Designing a minibinder against a DUF4219 domain-containing protein from Polyporales

Target sequence: MAPGPAAFPKLSNRNYQQWHLDMEARLRTIAALRIVKGQESRPSFTEPLDAGERRDLRDFDNRRDLAAGEIWGCVEREQQTHLEAIRDDPEAMWVKLESVHMQKHPGTRFNTYNALLSFSKLEDESLSSLSTRASQLKSDMKAL

Starting binder sequence: SLEEDKKVFDILLKKYSELFKDYKPEERFELIEFLLSIFVEAIGDEELEEYRKEELKKFREKMKKEINQ

Predicted structure:
């Protein structure tokens, strides 16, 4: 069997951008990147299937399974918790990791609005106490 | 949307300006800047970042005028 692609660091909370580039390259080497991006769909044939059609379905299903396995195996354990319920669906896995690491969703904007609009000064609160709560708010926003 | 983000930014700036009115001017500005930076960083929009810079500059100049009265 030919040697596999070069190893790269598993996905952590600190390396999504580089991991994304490396994972795309790996998915290209197994011809599964378009499946993962939702650009290639499972063929739909009418039964009974001929030999070529059976081969095409088998080929697609194999590449899809390889993609799911590659993504699962190339993320750290903490990232796998995001994927457990969807680990057989590489397109869903890809979208989920993007959602977690690139925070573009309207719900994230709503949470940001609420957190900042709700921040208030307590009566007779010292500057030190207020600054500590503001710093905690920043930490809480990053954990989301 | 950017329009919604700017509206919320303006609301936050006005709210924090009143909320921190009893602090020294420099402390007031630093708190406002810190909290608004959390907001803008969480949204992650370059145009909103530029909006923040311009509005805080205007606010700082307004504060200086109020002090000199």
């Amino acid at each position: 069997m030919a040697p596999g692609p070069a190893a790269f660091p598993k996905l952590s909370n600190r390396n999504y951008q580089q991991w994304h580039l490396d994972m795309e390259a790996r998915l290209r080497t197994i011809a599964a990147l378009r499946i993962v991006k939702g650009q290639e769909s499972r063929p739909s044939f009418t039964e009974p299937l001929d030999a070529g059609e059976r081969r095409d379905l088998r080929d697609f299903d194999n590449r899809r399974d390889l993609a799911a396995g590659e993504i699962w195996g190339c993320v750290e354990r903490e990232q796998q918790t995001h994927l457990e319920a969807i680990r057989d669906d590489p397109e869903a896995m890809w979208v989920k990791l993007e959602s977690v690491h690139m925070q573009k969703h309207p719900g994230t904007r709503f949470n940001t609005y609420n957190a900042l609009l709700s921040f208030s000064k307590l009566e007779d609160e010292s500057l030190s106490s207020l600054s500590t709560r503001a710093s905690q708010l920043k930490s809480d926003m990053k954990a989301l | 949307s950017l329009e919604e983000d700017k509206k919320v930014f303006d609301i936050l700036l006005k709210k924090y300006s009143e909320l921190f009115k009893d602090y020294k001017p420099e402390e007031r500005f630093e708190l406002i800047e810190f909290l608004l930076s959390i907001f803008v960083e969480a949204i992650g929009d370059e145009e909103l970042e530029e909006y923040r810079k311009e509005e805080l500059k205007k606010f700082r100049e307004k504060m200086k005028k109020e002090i000199n009265q």

All structures and binding effects here are computed estimates that only experiments could confirm.

Trial 1. What happens when the starting binder changes glutamate 4 to phenylalanine, leucine 12 to lysine and isoleucine 43 to valine? Prediction: The modelled interface deteriorates sharply, leaving no reliable pose. In helix 1, Glu4 only grazes target Tyr113, while Leu12 packs against target Leu116 and Leu117; Ile43 in helix 2 meets target Arg109 and Thr112. A charge among leucines is a plausible cause, though untested alone. The starting design remains the current lead.

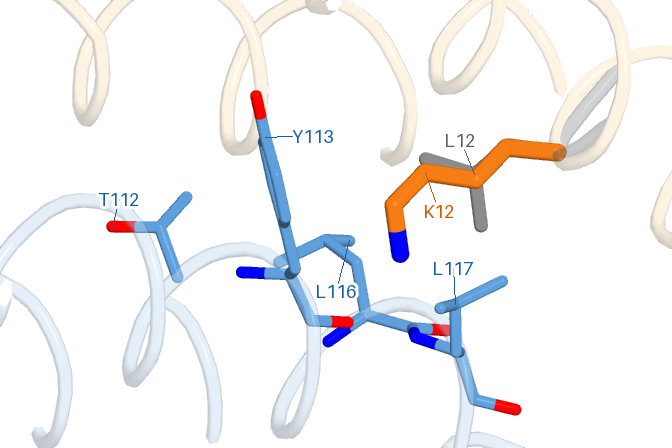
Leucine 12 to lysine, overlaid on the earlier pose near target Leu116 and Leu117, with the old side chain gray, the new one orange and target residues blue. The close-ups each come from a single predicted structure, whose polar contacts are dashed; the text follows the consensus of the predictions, so the two can differ.

Trial 2. What follows from serine 1 to glutamate, phenylalanine 34 to threonine and isoleucine 38 to glutamate? Prediction: A large loss, with no dependable binding arrangement. Terminal Ser1 hardly reaches the target, but in helix 2, Phe34 covers target Ala134, Ser135 and Lys138, and Ile38 meets target Lys138 and Met141. Stripping nonpolar surface from both may undermine this helix's packing. The substitutions are discarded.

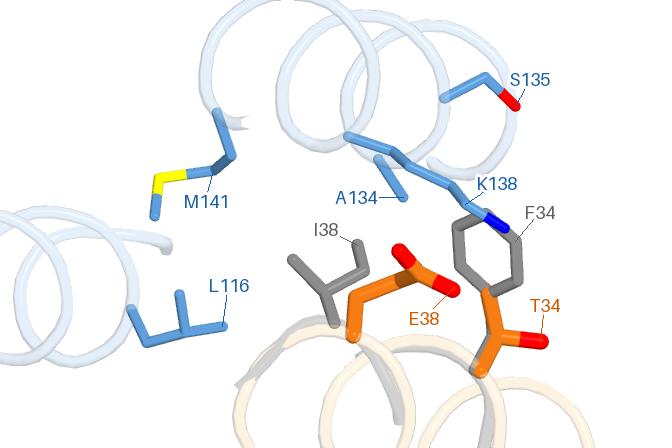
Isoleucine 38 to glutamate and phenylalanine 34 to threonine, overlaid on the earlier pose near target Ala134, Lys138 and Met141.

Trial 3. What is the effect of alanine 42 to methionine? Prediction: The modelled interface improves. Ala42, late in helix 2, touches only target Thr112; methionine keeps that contact and reaches target Met141, probably filling space that alanine leaves empty. Binder Glu41 also gains a salt bridge to target Lys142, although binder Leu35 loses target Leu116. This variant becomes the current lead.

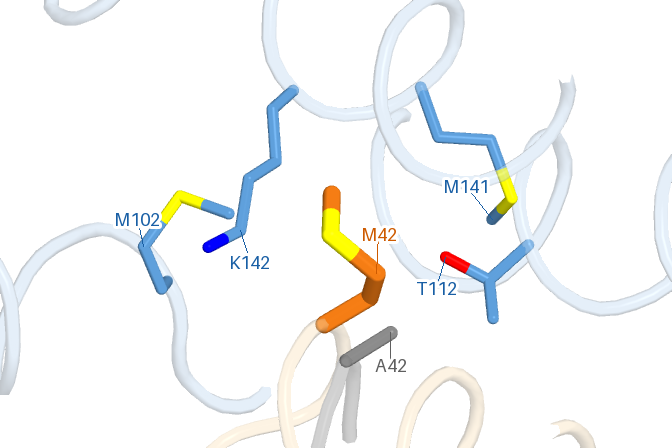
Alanine 42 to methionine, with target Thr112, Met141 and Lys142.

Trial 4. How does the binder respond to leucine 19 to threonine, tyrosine 23 to phenylalanine and serine 37 to asparagine? Prediction: Expected affinity is essentially unchanged. Thr19 retains leucine's contact with target Lys121, and neither residue at 37 engages the target steadily. In the loop, Phe23 gives up tyrosine's hydrogen bond to the target Glu125 backbone but still packs against target Lys121, Leu127 and Leu130, adding Ser126. The hydroxyl appears dispensable. The current lead stays.

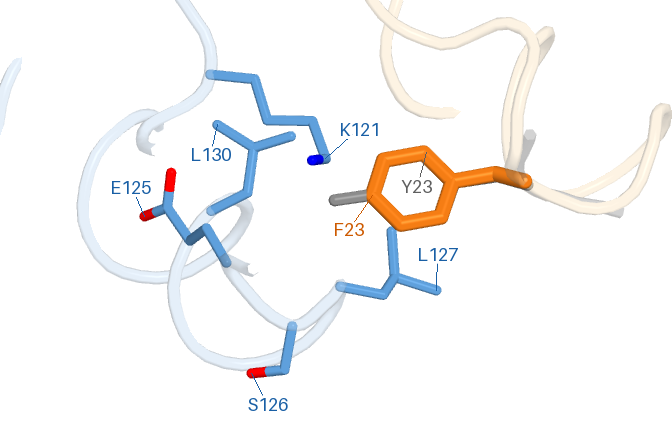
Tyrosine 23 to phenylalanine near target Glu125 and Leu127, with the old binder overlaid on the new pose.

Trial 5. What comes of valine 8 to tyrosine, tyrosine 16 to glutamate and glutamate 41 to tryptophan? Prediction: The set is expected to reduce affinity greatly, and its placement is uncertain. In the current lead, Val8 rests on target Tyr113, Tyr16 hydrogen bonds to the target Leu116 backbone, and Glu41 pairs with target Lys138 and Lys142. Crowding at 8, a missing donor at 16 and lost charge pairing could each contribute. None is kept.

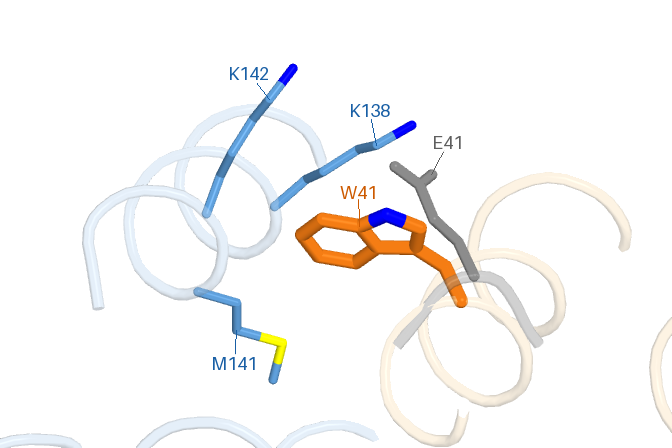
Glutamate 41 to tryptophan, with target Lys138, Met141 and Lys142.

Trial 6. What about phenylalanine 34 to tyrosine, glutamate 41 to serine and aspartate 45 to glutamate? Prediction: A loss, so the current lead stands. Tyr34 keeps target Ala134 and Ser135 but loses Lys138. Short, neutral Ser41 forfeits the salt bridges to target Lys138 and Lys142, while loop residue 45 switches its salt bridge from target Lys104 to Arg109. Lost charge pairing may outweigh the packing gained elsewhere.

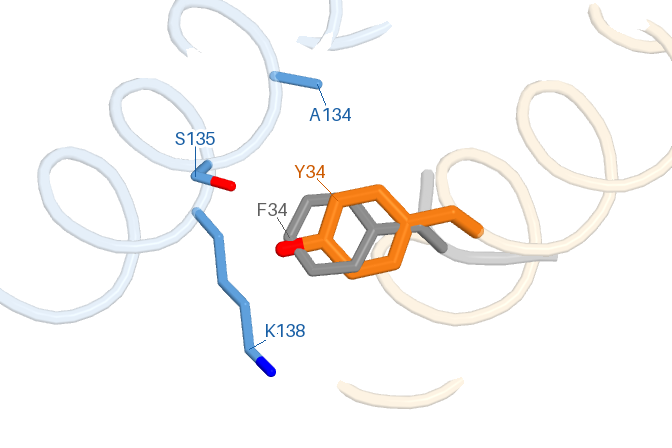
Phenylalanine 34 to tyrosine, with target Ala134, Ser135 and Lys138.

Trial 7. How does phenylalanine 39 to tyrosine fare? Prediction: The modelled interface deteriorates severely, and no trustworthy pose emerges. Phe39 in helix 2 nestles against target Thr112, Tyr113 and Leu116. The added hydroxyl is the only change, suggesting that this site lacks room or a hydrogen-bonding partner for it. Phenylalanine stays.

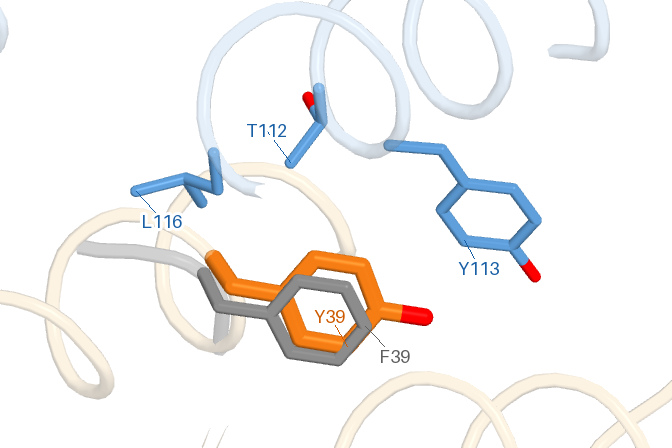
Phenylalanine 39 to tyrosine, overlaid on the earlier pose near target Thr112, Tyr113 and Leu116.

Trial 8. What results from tyrosine 23 to tryptophan and leucine 35 to glutamine? Prediction: A large loss, without a settled pose. Tyr23 fits against target Lys121, Leu127 and Leu130, where tryptophan may be too bulky. Leu35 in helix 2 contacts target Phe119, a poor neighbour for a polar amide. Either could be responsible, and both are dropped.

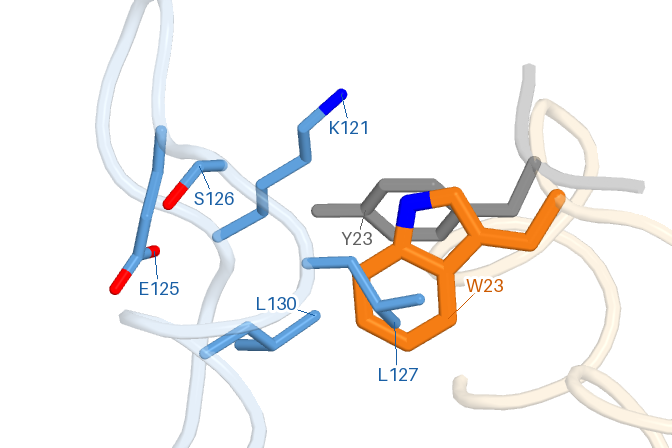
Tyrosine 23 to tryptophan, with target Lys121, Leu127 and Leu130.

Trial 9. What does valine 8 to asparagine do? Prediction: It is expected to reduce affinity substantially. Asn8 still touches target Tyr113, but binder Asp5 loses its hydrogen bond to that residue, and binder Phe39 loses target Thr112. Despite some new packing elsewhere, a polar amide seems to suit this aromatic neighbour less well than compact, nonpolar valine. Val8 is retained.

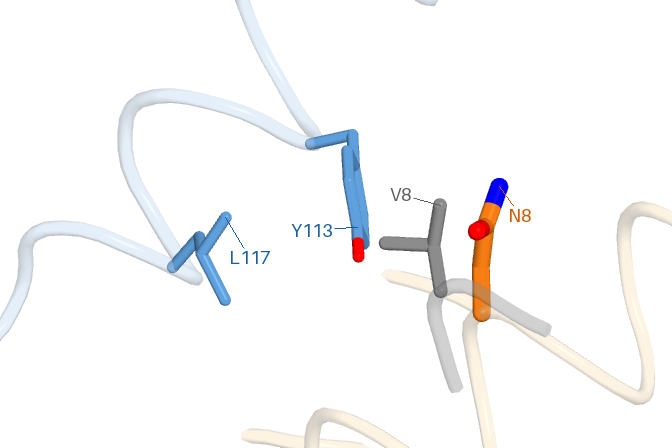
Valine 8 to asparagine, with target Tyr113 and Leu117.

Trial 10. What happens with tyrosine 16 to glutamate, tyrosine 23 to methionine and leucine 31 to phenylalanine? Prediction: The modelled interface deteriorates markedly. Glu16 loses the hydrogen bond to the target Leu116 backbone, and Met23 merely brushes target Leu127. In helix 2, Phe31 adds target Ser131 and Ala134 to leucine's contacts with Leu127 and Leu130, apparently too little to offset losing both tyrosines. The current lead is unchanged.

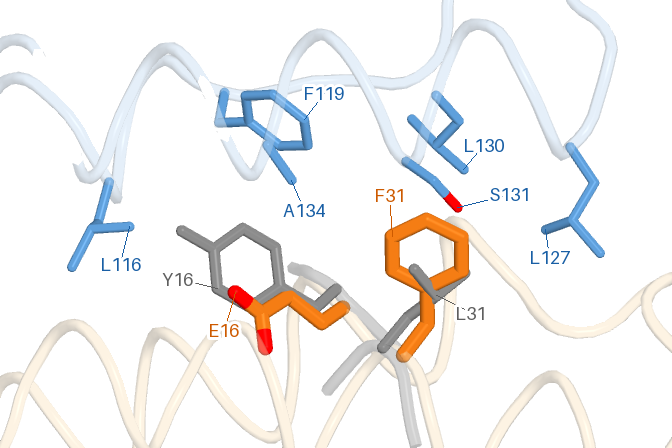
Leucine 31 to phenylalanine and tyrosine 16 to glutamate, with target Leu116, Leu130 and Ala134.

Trial 11. What is the effect of aspartate 5 to glutamine and aspartate 45 to asparagine? Prediction: A large loss, with the binder's position unresolved. Asp5 in helix 1 forms a salt bridge with target Arg109 and hydrogen bonds to target Tyr113; Asp45 pairs with target Lys104. Neutral amides cannot form salt bridges, which may explain the result. Both aspartates stay.

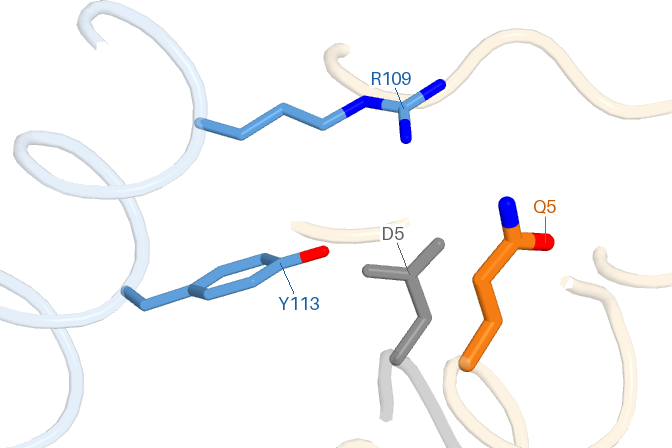
Aspartate 5 to glutamine, with target Arg109 and Tyr113.

Trial 12. What follows from leucine 31 to glutamate, glutamate 41 to lysine and methionine 42 to glutamate? Prediction: These are expected to reduce affinity drastically, and no credible pose is found. Charges replace the nonpolar side chains that meet target Leu127 and Leu130 (from 31) and target Thr112 and Met141 (from 42). Lys41 would also face like charges on target Lys138 and Lys142. All are plausible liabilities, and none is carried forward.

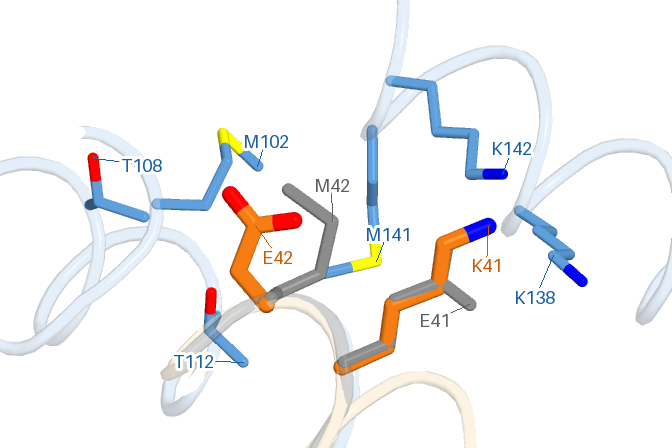
Methionine 42 to glutamate and glutamate 41 to lysine, overlaid on the earlier pose near target Lys138, Met141 and Lys142.

Trial 13. How do aspartate 5 to tyrosine, phenylalanine 34 to lysine and isoleucine 38 to leucine fare? Prediction: A steep loss, with no reliable docking. Tyr5 cannot preserve the salt bridge to target Arg109, Lys34 would bring positive charge near target Lys138, and Leu38 reshapes the side chain that meets target Met141. Their separate effects are unknown. The current lead holds.

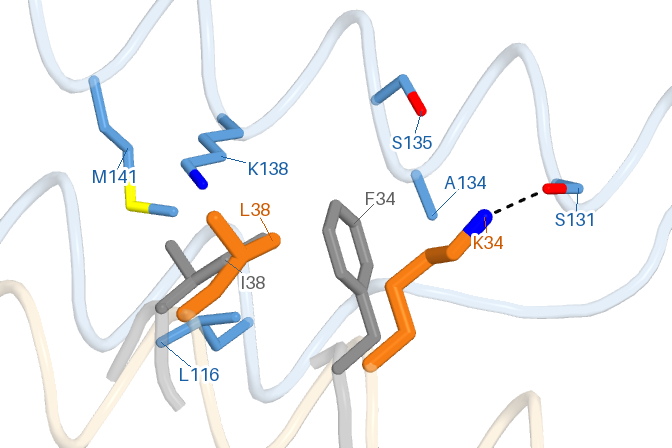
Phenylalanine 34 to lysine and isoleucine 38 to leucine, with target Ser135, Lys138 and Met141.

Trial 14. What comes of serine 1 to histidine and glycine 44 to phenylalanine? Prediction: The pair is expected to enhance affinity. Where Ser1 only skims target Arg109, His1 packs against it and forms a hydrogen bond. Loop residue Gly44 grazes target Met102, and Phe44 finds no steady partner here. The contacts point toward histidine, although neither substitution is tested alone. Both enter the current lead.

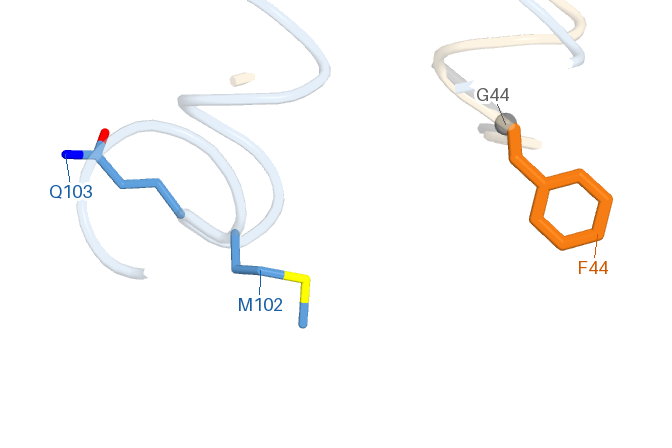
Glycine 44 to phenylalanine, with target Met102 and Gln103.

Trial 15. What about valine 8 to asparagine, tyrosine 23 to phenylalanine and glutamate 46 to proline? Prediction: The modelled interface deteriorates. Phe23 preserves the ring's packing without the bond to target Glu125, and position 46 in helix 3 has no steady target contact either way. As in trial 9, Asn8 stays on target Tyr113 while binder Asp5 loses its hydrogen bond there, making asparagine the likeliest cause. Binder His1 also loses its bond to target Arg109. The set is dropped.

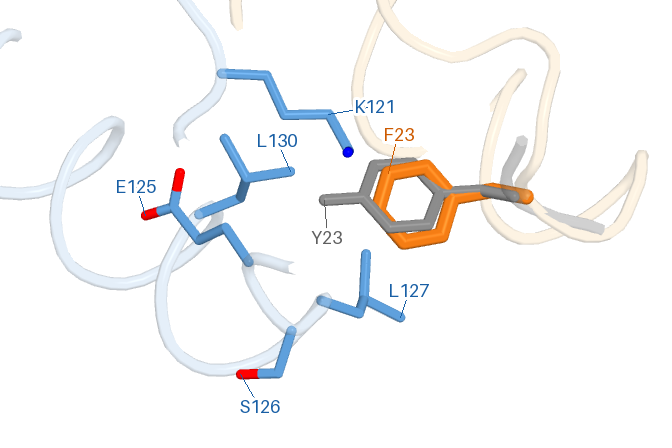
Tyrosine 23 to phenylalanine beside target Lys121 and Glu125, with the old binder overlaid on the new pose.

Trial 16. What results from valine 8 to asparagine, leucine 35 to phenylalanine and phenylalanine 44 to glycine? Prediction: A large loss. Phe35 extends beyond target Phe119 to Ala134 and Leu137, and position 44 remains without a steady partner. With Asn8, however, binder Asp5 again loses its bond to target Tyr113. That recurring liability prevents a fair judgement of the larger ring at 35. The current lead remains.

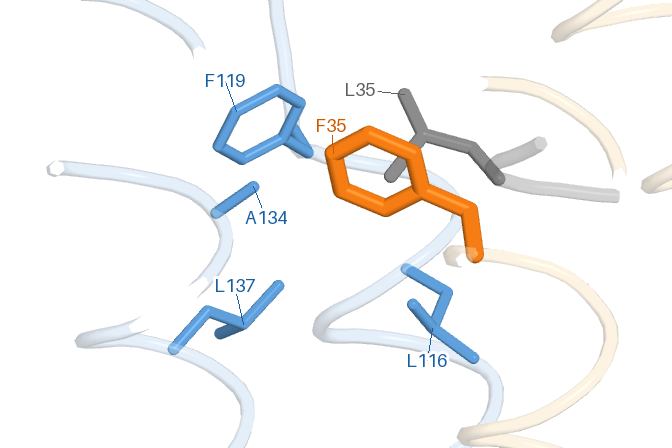
Leucine 35 to phenylalanine, with target Phe119, Ala134 and Leu137.

Trial 17. How does the binder respond to tyrosine 23 to phenylalanine, leucine 31 to isoleucine and phenylalanine 34 to glutamine? Prediction: A gain. Phe23 and Ile31 preserve packing on target Leu127 and Leu130, though the bond to target Glu125 goes. Gln34 trades aromatic packing for hydrogen bonds to target Ser131 and Ser135, including the Ser131 backbone. An amide plausibly suits these serines, but its contribution is not isolated. All three join the current lead.

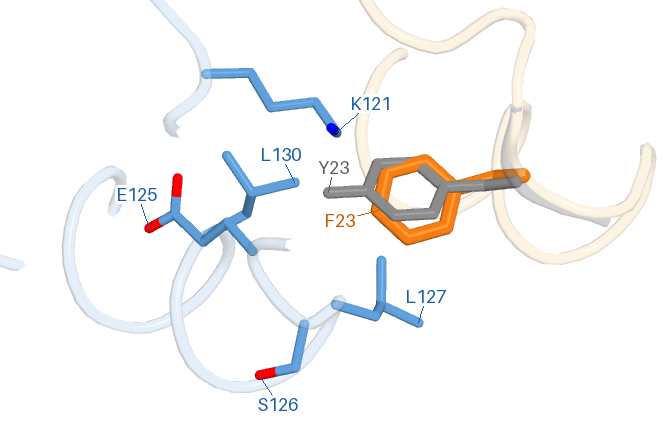
Tyrosine 23 to phenylalanine near target Leu127 and Leu130, with the old binder overlaid on the new pose.

Trial 18. What happens with glutamate 18 to lysine, leucine 19 to glutamate and phenylalanine 44 to glycine? Prediction: The modelled interface improves. In helix 1, Glu19 keeps leucine's packing on target Ser120 and Lys121 and adds a hydrogen bond to the Lys121 backbone, a possible source of the gain. Position 18 has no steady target contact before or after. Phe44, which by now touches target Glu98 and Ser99, gives way to a glycine that only grazes target Lys104. All three are kept.

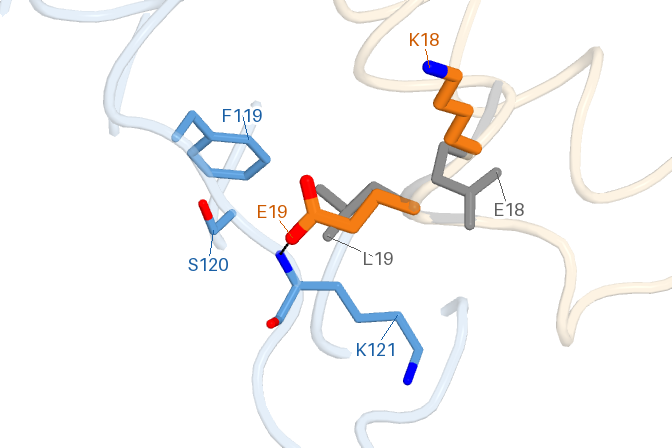
Leucine 19 to glutamate and glutamate 18 to lysine near target Ser120 and Lys121, with the old binder overlaid on the new pose.

The trial 18 design is the best overall, with a confidently modelled interface and a large predicted gain over the start. Its sequence is: HLEEDKKVFDILLKKYSKEFKDFKPEERFEIIEQLLSIFVEMIGDEELEEYRKEELKKFREKMKKEINQ

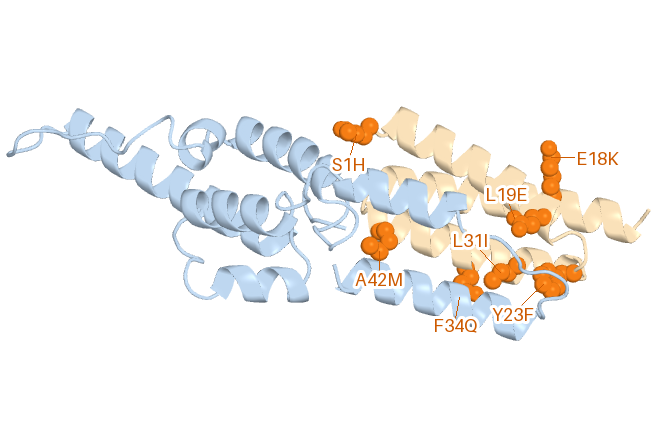
The final complex, with the target pale blue, the binder pale orange and side chains that differ from the start as orange spheres.

For this target, the predictions favor a nonpolar core on binder helices 1 and 2. Val8, Leu12, Leu35 and Phe39 cover target Tyr113, Leu116, Leu117 and Phe119. Phe20, Phe23 and Ile31 gather around target Leu130, Ile38 meets target Ala134 and Lys138, and the long side chain of Met42 reaches target Met141.

Around that core, the predictions favor matched polar groups: acidic Asp5 and Glu41 opposite target Arg109, Lys138 and Lys142, His1 beside target Arg109, Gln34 at target Ser131 and Ser135, and Tyr16 and Glu19 bonding to the target backbone. The clearest things to avoid are asparagine at binder position 8 and tyrosine at 39. Evidence from combined substitutions also argues against putting charges in the core, replacing Tyr16 with glutamate, or removing the acids that face the target's basic residues.